A proline set within a helix marks the binding site on the target, a DUF6827 domain-containing protein from Dinophyceae. Aromatic and aliphatic side chains lie near it, alongside a largely acidic stretch. The binder is a helical minibinder of 73 residues. All structures and changes in binding described here are computed, and none has been checked by experiment.

Target sequence: MAPSANLVTRPGSVRSYITVQKYGRDDVLTHLDAYHATVMSTNWADYLNLVYSVPFWEAELEKLTSVVQPYLHEKEVGAKFAEVQEMMDVFYECEDVRDHLNELAELATRASGFMGTGFQAEEKVENMDDHAKQCAEAYGKLLEKHPDFKPKIEQTVGHGLAILRQKHKFKFGSMHRYFY

Starting binder: MFEELVMHLPYLNEEEKKVFAKIHRKARKLWREYKKSGDEEALREAEAYIAMLREMLARAKARAEAEEGGGPQ

Backbone model:
């Protein structure tokens, strides 16, 4: 049971909500709220643990998308579903930038020691400041586009940018007022 | 499909898990692109990454079975 305490990564728990044969309006609202809470409660920067969860989140979202259709005309259901969709869009955009930042940090570490697959490290090192600028720009756009998700975006992406600047001395301009 | 792949993740060591996570995410992103736009090249690339993941898991599972005495039996 301990490994399955995560409702989203526990197929039976999530499956019970969505694979239950009967979906009324209130069941749909309950499932939307539970889905949102589960994703929001997870550390989006923890990519190794997320690999266990995200495939089930995606399968669950697909099922949830199907069962909400009869009720989407209702303002409350439509608004909650739209909020779930925005949350997932933000999550995916954060994943893209997070992973890019992690790759840059790994390459910077290897470049100082130069022990791994040197060919790949050399290729990435040649453009690393430009890549860091791209990450900083994407971070700023995320904050502007999704102000309600600022704490999540900062937790997921902002910390990684700070590491690049402080520890690895990356130069990405200011991109600017979005990063301390 | 992507759920089934992660059920075998415990066979991977820490370095393999990092590589797996990167490839798995790339495959998922390409799959989403295919479903959104019908881009057949995205599907082909996603399938290639999925094949890499399956081979990676197969090697790790075989290694684990050999180490545990679960060998060819």
């Amino acid at each position: 049971m301990a490994p399955s305490a995560n409702l989203v990564t526990r197929p039976g728990s999530v499956r019970s909500y969505i694979t239950v044969q009967k979906y009324g309006r209130d069941d749909v609202l309950t499932h939307l709220d539970a889905y949102h809470a589960t994703v929001m409660s997870t550390n989006w920067a923890d990519y190794l643990n997320l690999v266990y969860s995200v495939p089930f989140w995606e399968a669950e979202l697909e099922k949830l998308t199907s069962v909400v259709q009869p009720y989407l005309h209702e303002k409350e259901v439509g608004a909650k579903f739209a909020e779930v969709q925005e949350m997932m869009d933000v999550f995916y955009e954060c994943e893209d930038v997070r992973d890019h930042l992690n790759e840059l940090a790994e390459l910077a570490t290897r470049a100082s020691g130069f022990m791994g697959t040197g060919f790949q490290a050399e290729e990435k090192v040649e453009n690393m400041d430009d890549h860091a600028k791209q990450c900083a720009e994407a971070y700023g756009k995320l904050l502007e586009k999704h102000p309600d998700f600022k704490p999540k975006i900062e937790q997921t992406v902002g910390h990684g940018l700070a590491i690049l600047r402080q520890k690895h001395k990356f130069k990405f301009g200011s991109m600017h007022r979005y990063f301390y | 499909m992507f759920e089934e792949l992660v059920m075998h993740l415990p066979y991977l060591n820490e370095e393999e898990k990092k590589v797996f996570a990167k490839i798995h995410r790339k495959a998922r992103k390409l799959w989403r692109e295919y479903k959104k736009s019908g881009d057949e090249e995205a599907l082909r690339e996603a399938e290639a990454y999925i094949a890499m993941l399956r081979e990676m898991l197969a090697r790790a599972k075989a290694r684990a079975e050999a180490e545990e005495g679960g060998g060819p039996q």

Each step applies one or more swaps to the running best, initially the starting binder. Residues mentioned with numbers of 47 and above are the target's, and all others are the binder's.

## Step 1: F2V

F2V is predicted to impair binding. Phe2, in the binder's first helix, only grazes the target's Pro55, whereas valine packs against it, and Val6 gains contact with Tyr52. These added contacts do not explain the loss, and Phe2 stays.

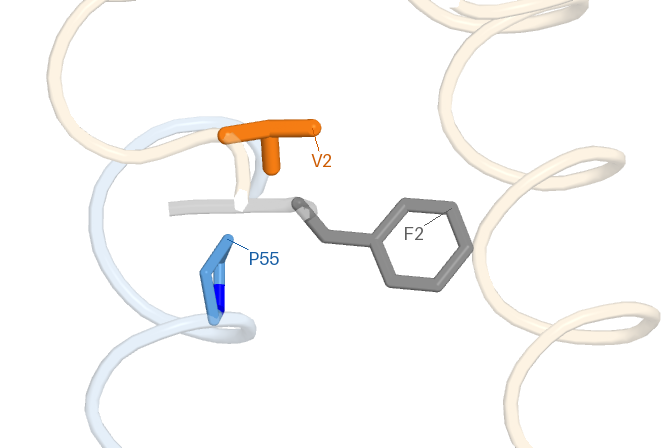
F2V beside the target's Pro55, with the old side chain in gray, the new one in orange and the target in blue. Dashes in these pictures mark polar contacts in a single prediction; a bond that most other predictions lack is treated as absent in the text.

## Step 2: R28L

R28L leaves predicted binding essentially unchanged. Arg28, in the second helix, rests on the target's Val54 and Glu58 and forms salt bridges with Glu58 and Glu95. Leucine keeps only the Val54 contact, while Val6, Lys17 and Arg25 gain packing elsewhere, which may offset the lost bridges. The swap is not adopted.

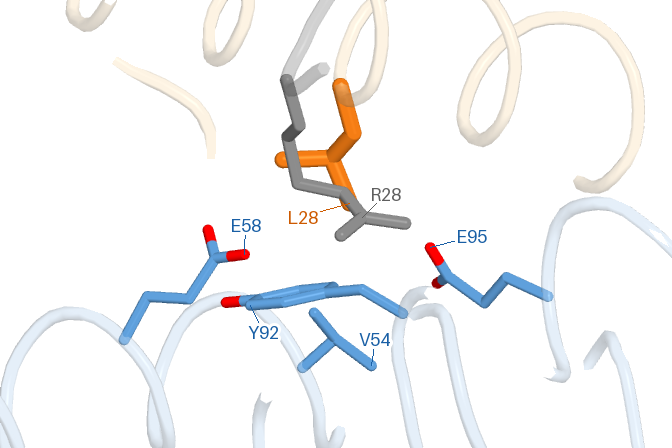
R28L with the target's Val54, Glu58, Tyr92 and Glu95.

## Step 3: R25K/R32E

Together, R25K/R32E are predicted to impair binding severely. Both arginines lie in the second helix, where Arg25 pairs with the target's Asp99 and Arg32 pairs with Glu58 and packs on Tyr92. The variant cannot be placed reliably on the target, so its contacts are unknown. Glutamate facing an acidic surface is a plausible cause, but neither swap is isolated, and both are dropped.

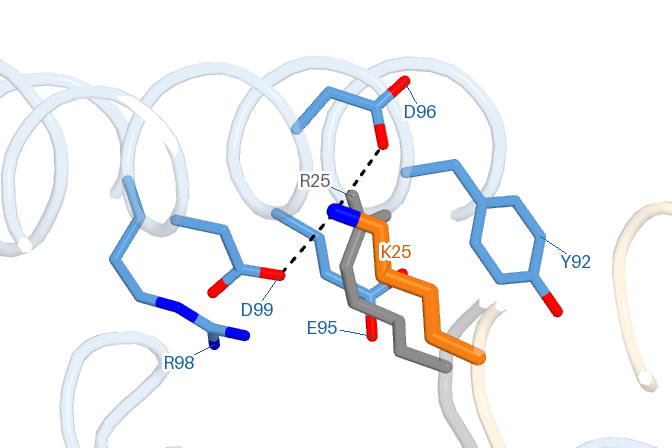
R25K with the target's Tyr92, Glu95, Asp96, Arg98 and Asp99.

## Step 4: L9M

L9M is predicted to improve binding. Both side chains reach from the first helix to the target's Val51 and Tyr52, but unbranched, flexible methionine may fit this hydrophobic surface more easily. Val6 gains Tyr52, while Phe20 loses Val51 and Ala21 loses Tyr47. This variant becomes the running best.

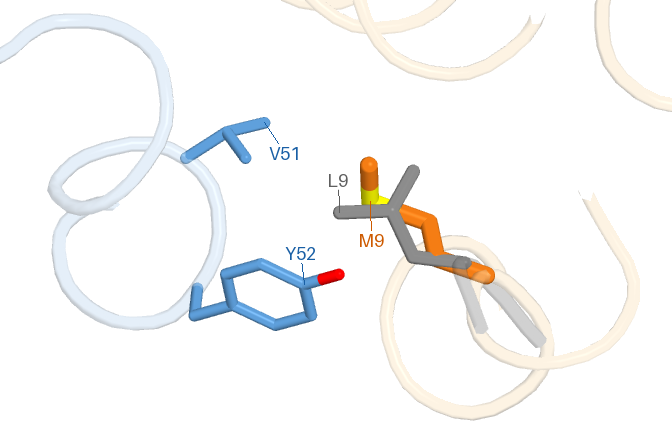
L9M with the target's Val51 and Tyr52.

## Step 5: R25V/K35E

With R25V/K35E, the prediction is impaired binding. Valine gives up the salt bridge from Arg25 to the target's Asp99, escapes the like charge of Arg98 and packs on Tyr47. Further along the second helix, Lys35 had paired with Glu62, whereas glutamate finds no stable partner. The binder shifts, and Phe2, Met9 and Lys18 lose hydrophobic contacts despite gains in the second helix. The pair is rejected.

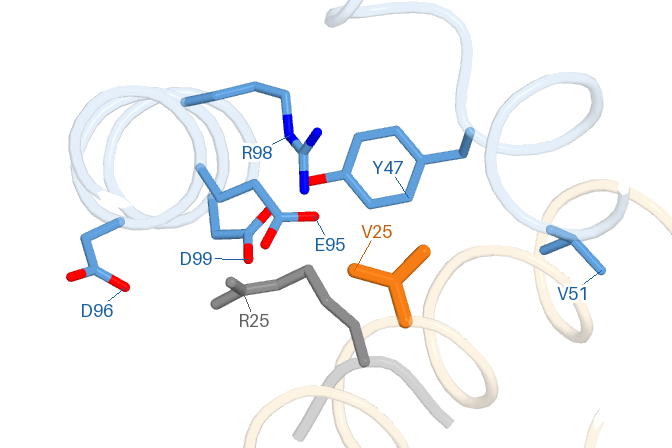
R25V with the target's Tyr47, Val51, Glu95, Asp96, Arg98 and Asp99.

## Step 6: E3D

E3D is predicted to impair binding. Glu3, in the first helix, lies against the target's Pro55 and Phe56, so it supplies packing despite its charge. Aspartate is one methylene shorter and reaches only Pro55, which suggests that length matters here. Glu3 is retained.

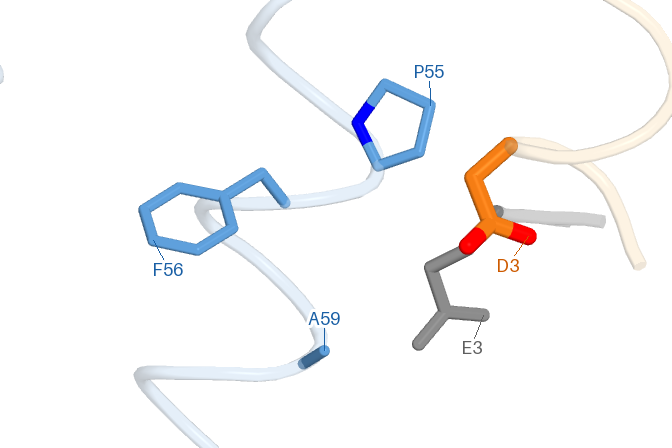
E3D with the target's Pro55, Phe56 and Ala59.

## Step 7: M9A/K18S

The model predicts that M9A/K18S impairs binding. Alanine keeps the target's Tyr52 but loses Val51, and in the second helix serine merely brushes Tyr47 and Leu48, where Lys18 had packed on Leu48. Phe20 regains Val51, yet both swaps remove nonpolar surface and either could be responsible. Neither is kept.

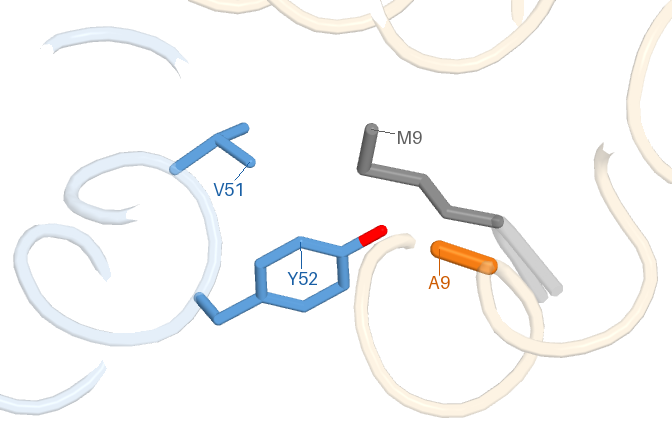
M9A with the target's Val51 and Tyr52.

## Step 8: A21V/K35Q

A21V/K35Q is also predicted to impair binding. In the second helix, Ala21 touches only the target's Val51, while valine adds Tyr47 and Leu48 as Lys18 loses Leu48. Neutral Gln35 cannot keep the salt bridge to Glu62 and makes no lasting contact. Crowding at position 21 or the missing charge could explain the result, and the running best stands.

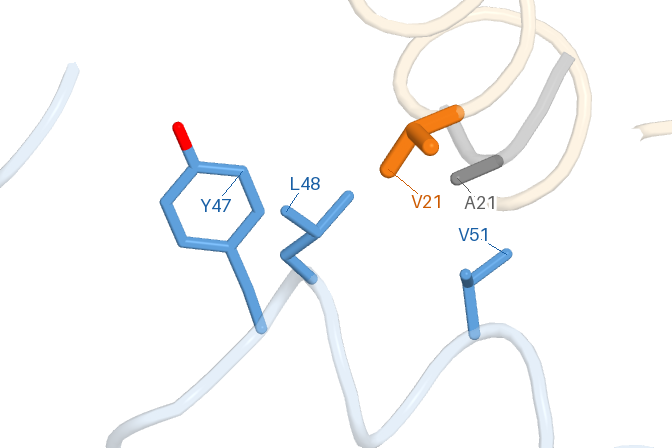
A21V with the target's Tyr47, Leu48 and Val51.

## Step 9: R25V

On its own, R25V is predicted to improve binding. Valine again packs on the target's Tyr47 and removes a positive charge near Arg98. Lys29 takes over the salt bridge to Asp99 and packs on Glu95, although Met9 loses Val51 and Lys18 loses Leu48. Relieving repulsion while keeping Asp99 paired may explain the gain. The comparison also implicates K35E in step 5. Val25 is carried forward.

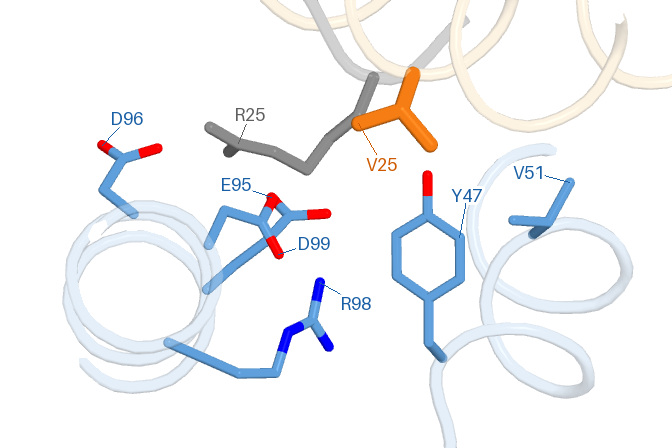
R25V with the target's Tyr47, Val51, Glu95, Asp96, Arg98 and Asp99.

## Step 10: R32H

Predicted binding is impaired by R32H. In this running best, Arg32 packs on the target's Tyr92 and bridges to Glu95 and Asp96. Shorter, mostly neutral histidine forms neither bridge and hardly reaches Tyr92, and Lys35 loses Glu62. New packing by Met9 and Ala21 apparently fails to compensate, so Arg32 stays.

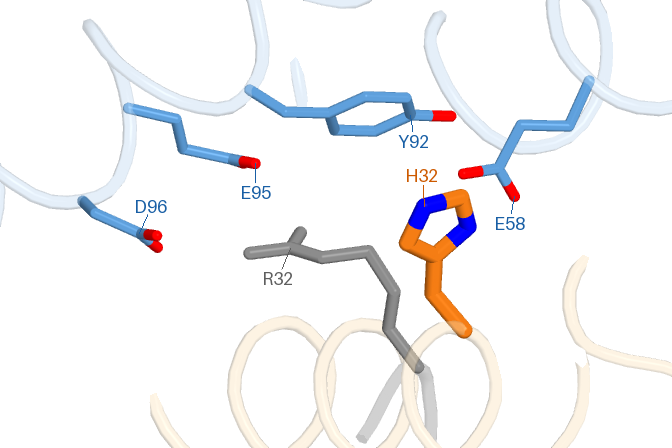
R32H with the target's Glu58, Tyr92, Glu95 and Asp96.

## Step 11: V25H/R44E

The pair V25H/R44E is predicted to improve binding. His25 keeps the contact with the target's Tyr47, adds packing on Glu95 and Asp99, and hydrogen bonds to Asp99. Its polar ring seems suited to this border between aromatic and acidic residues. Position 44, in the third helix, makes no stable target contact before or after, though its charge reversal could act indirectly. Met9 regains Val51, and Ala21 and Lys22 pack on Leu48, while the Lys22–Glu106 and Lys35–Glu62 bridges disappear. Both swaps enter the running best, with their contributions unresolved.

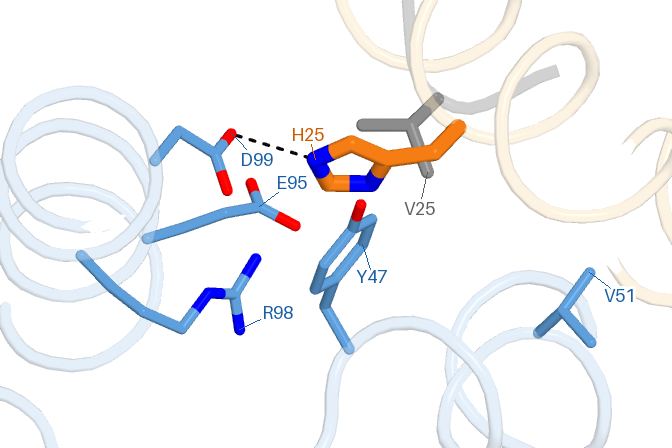
V25H with the target's Tyr47, Val51, Glu95, Arg98 and Asp99.

## Step 12: V6F/H24W

For V6F/H24W, the calculation predicts impaired binding. In the first helix, Phe6 keeps valine's contacts with the target's Val51 and Tyr52 but trades Phe56 for Pro55. In the second, Trp24 touches Val51 and Pro55 as histidine did. The binder moves, pulling Phe2 off Pro55 and Glu3 off both Pro55 and Phe56. Two larger rings may overfill the space, and the pair is discarded.

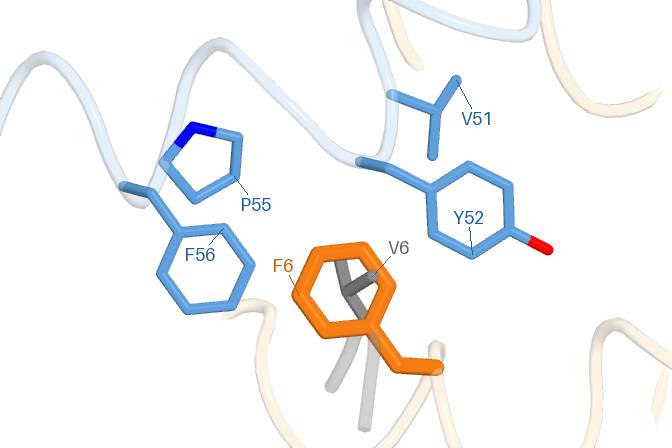
V6F with the target's Val51, Tyr52, Pro55 and Phe56.

## Step 13: R32H

Applied to the updated running best, R32H is again predicted to impair binding. Arg32 now only packs on the target's Tyr92. Histidine keeps that contact and adds packing and a hydrogen bond to Glu58, while Lys29 loses Glu95. The contacts offer no clear explanation, although less positive charge near an acidic surface may contribute. The swap is set aside.

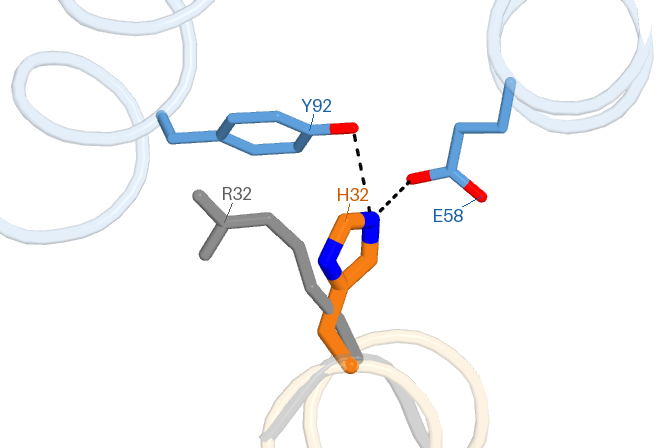
R32H with the target's Glu58 and Tyr92.

## Step 14: E3D

This time E3D is predicted to impair binding sharply. Aspartate still touches the target's Pro55 and Phe56, but Val6 loses Phe56, and Ala21 and Lys22 lose Leu48. The shorter side chain may bring its charge too close to the nonpolar patch and disturb nearby packing, though the contacts only partly account for so large a loss. Glu3 remains.

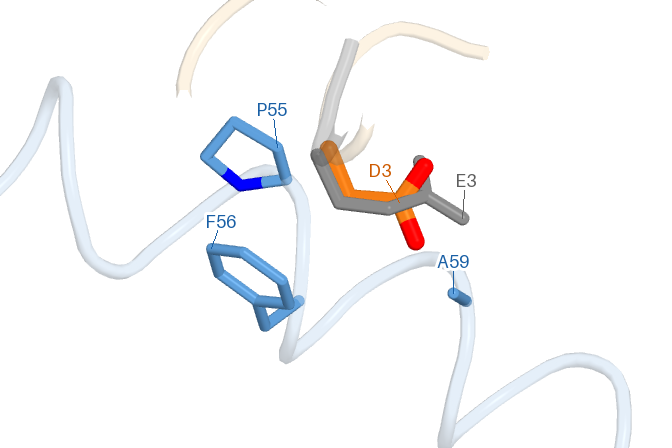
E3D with the target's Pro55, Phe56 and Ala59.

## Step 15: H25R

Restoring arginine with H25R is predicted to impair binding. It keeps the target's Tyr47 and replaces the hydrogen bond to Asp99 with a salt bridge, but loses Glu95 and returns a positive charge beside Arg98. Lys22, Arg32 and Lys35 regain salt bridges, while packing on Phe56 and Leu48 is lost. As in step 9, repulsion from Arg98 plausibly counts against arginine. His25 is kept.

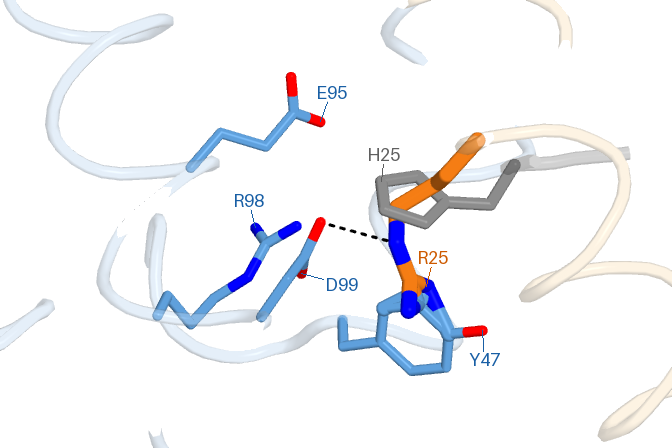
H25R with the target's Tyr47, Glu95, Arg98 and Asp99.

## Step 16: H24L/R32H

In combination, H24L/R32H are predicted to improve binding. Leu24 packs on the target's Val51 and gives up histidine's contact with Pro55, while His32 preserves the packing on Tyr92. Val6 and Arg28 now meet Pro55, and His25 reaches Val51, as Val6 and Met9 leave Val51 and Ala21 leaves Leu48. Because R32H alone was unfavorable on the same background, the gain probably comes from leucine suiting nonpolar Val51, or from the two swaps acting together. Both are adopted.

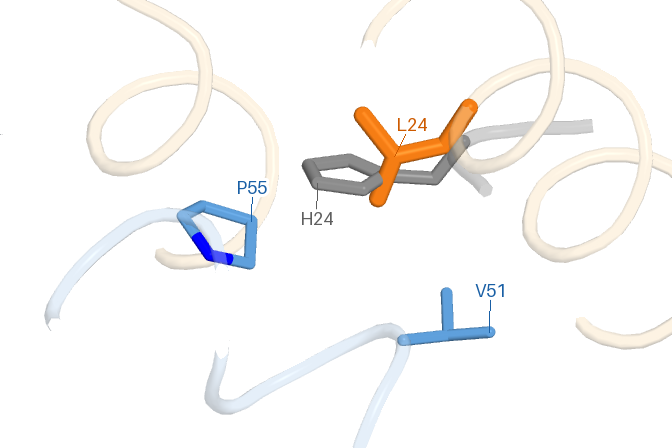
H24L with the target's Val51 and Pro55.

## The final design

Step 16 gives the best design overall, carrying L9M/H24L/R25H/R32H/R44E relative to the start. Its interface is modelled with confidence, and its predicted binding is far better than that of the starting binder.

Final binder: MFEELVMHMPYLNEEEKKVFAKILHKARKLWHEYKKSGDEEALEEAEAYIAMLREMLARAKARAEAEEGGGPQ

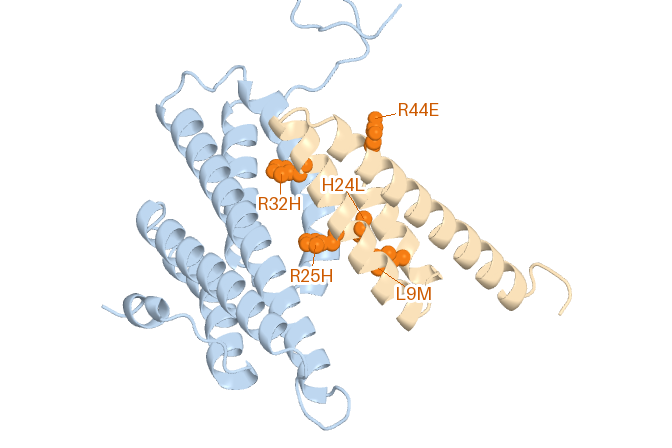
The whole final complex, with the target in pale blue, the binder in pale orange and side chains that differ from the start as orange spheres.

## What the target wants

On the target's hydrophobic patch of Val51, Tyr52, Pro55 and Phe56, the predictions favor well-fitted packing. Binder position 2 prefers phenylalanine to valine, position 3 glutamate to aspartate, and position 9 methionine to leucine. Val6, Met7, Ala21 and Leu24 complete this face, with leucine supported only in combination with His32.

Toward the acidic region, the predictions favor a largely uncharged residue at position 25, with histidine spanning the target's Tyr47 and Asp99. Lys29 pairs with Asp96 and Asp99, and Arg28 with Glu58 and Glu95, although leucine at position 28 does about as well in the starting binder. Position 32 packs on Tyr92, with arginine preferred to histidine unless Leu24 accompanies the swap.

The predictions argue against aspartate at position 3, arginine at position 25 and glutamate at position 35. More tentatively, because these were tested only in pairs, they disfavor large rings at positions 6 and 24, small residues at 9 and 18, and glutamate at 32. Extra contacts or salt bridges alone do not ensure better predicted binding to this target.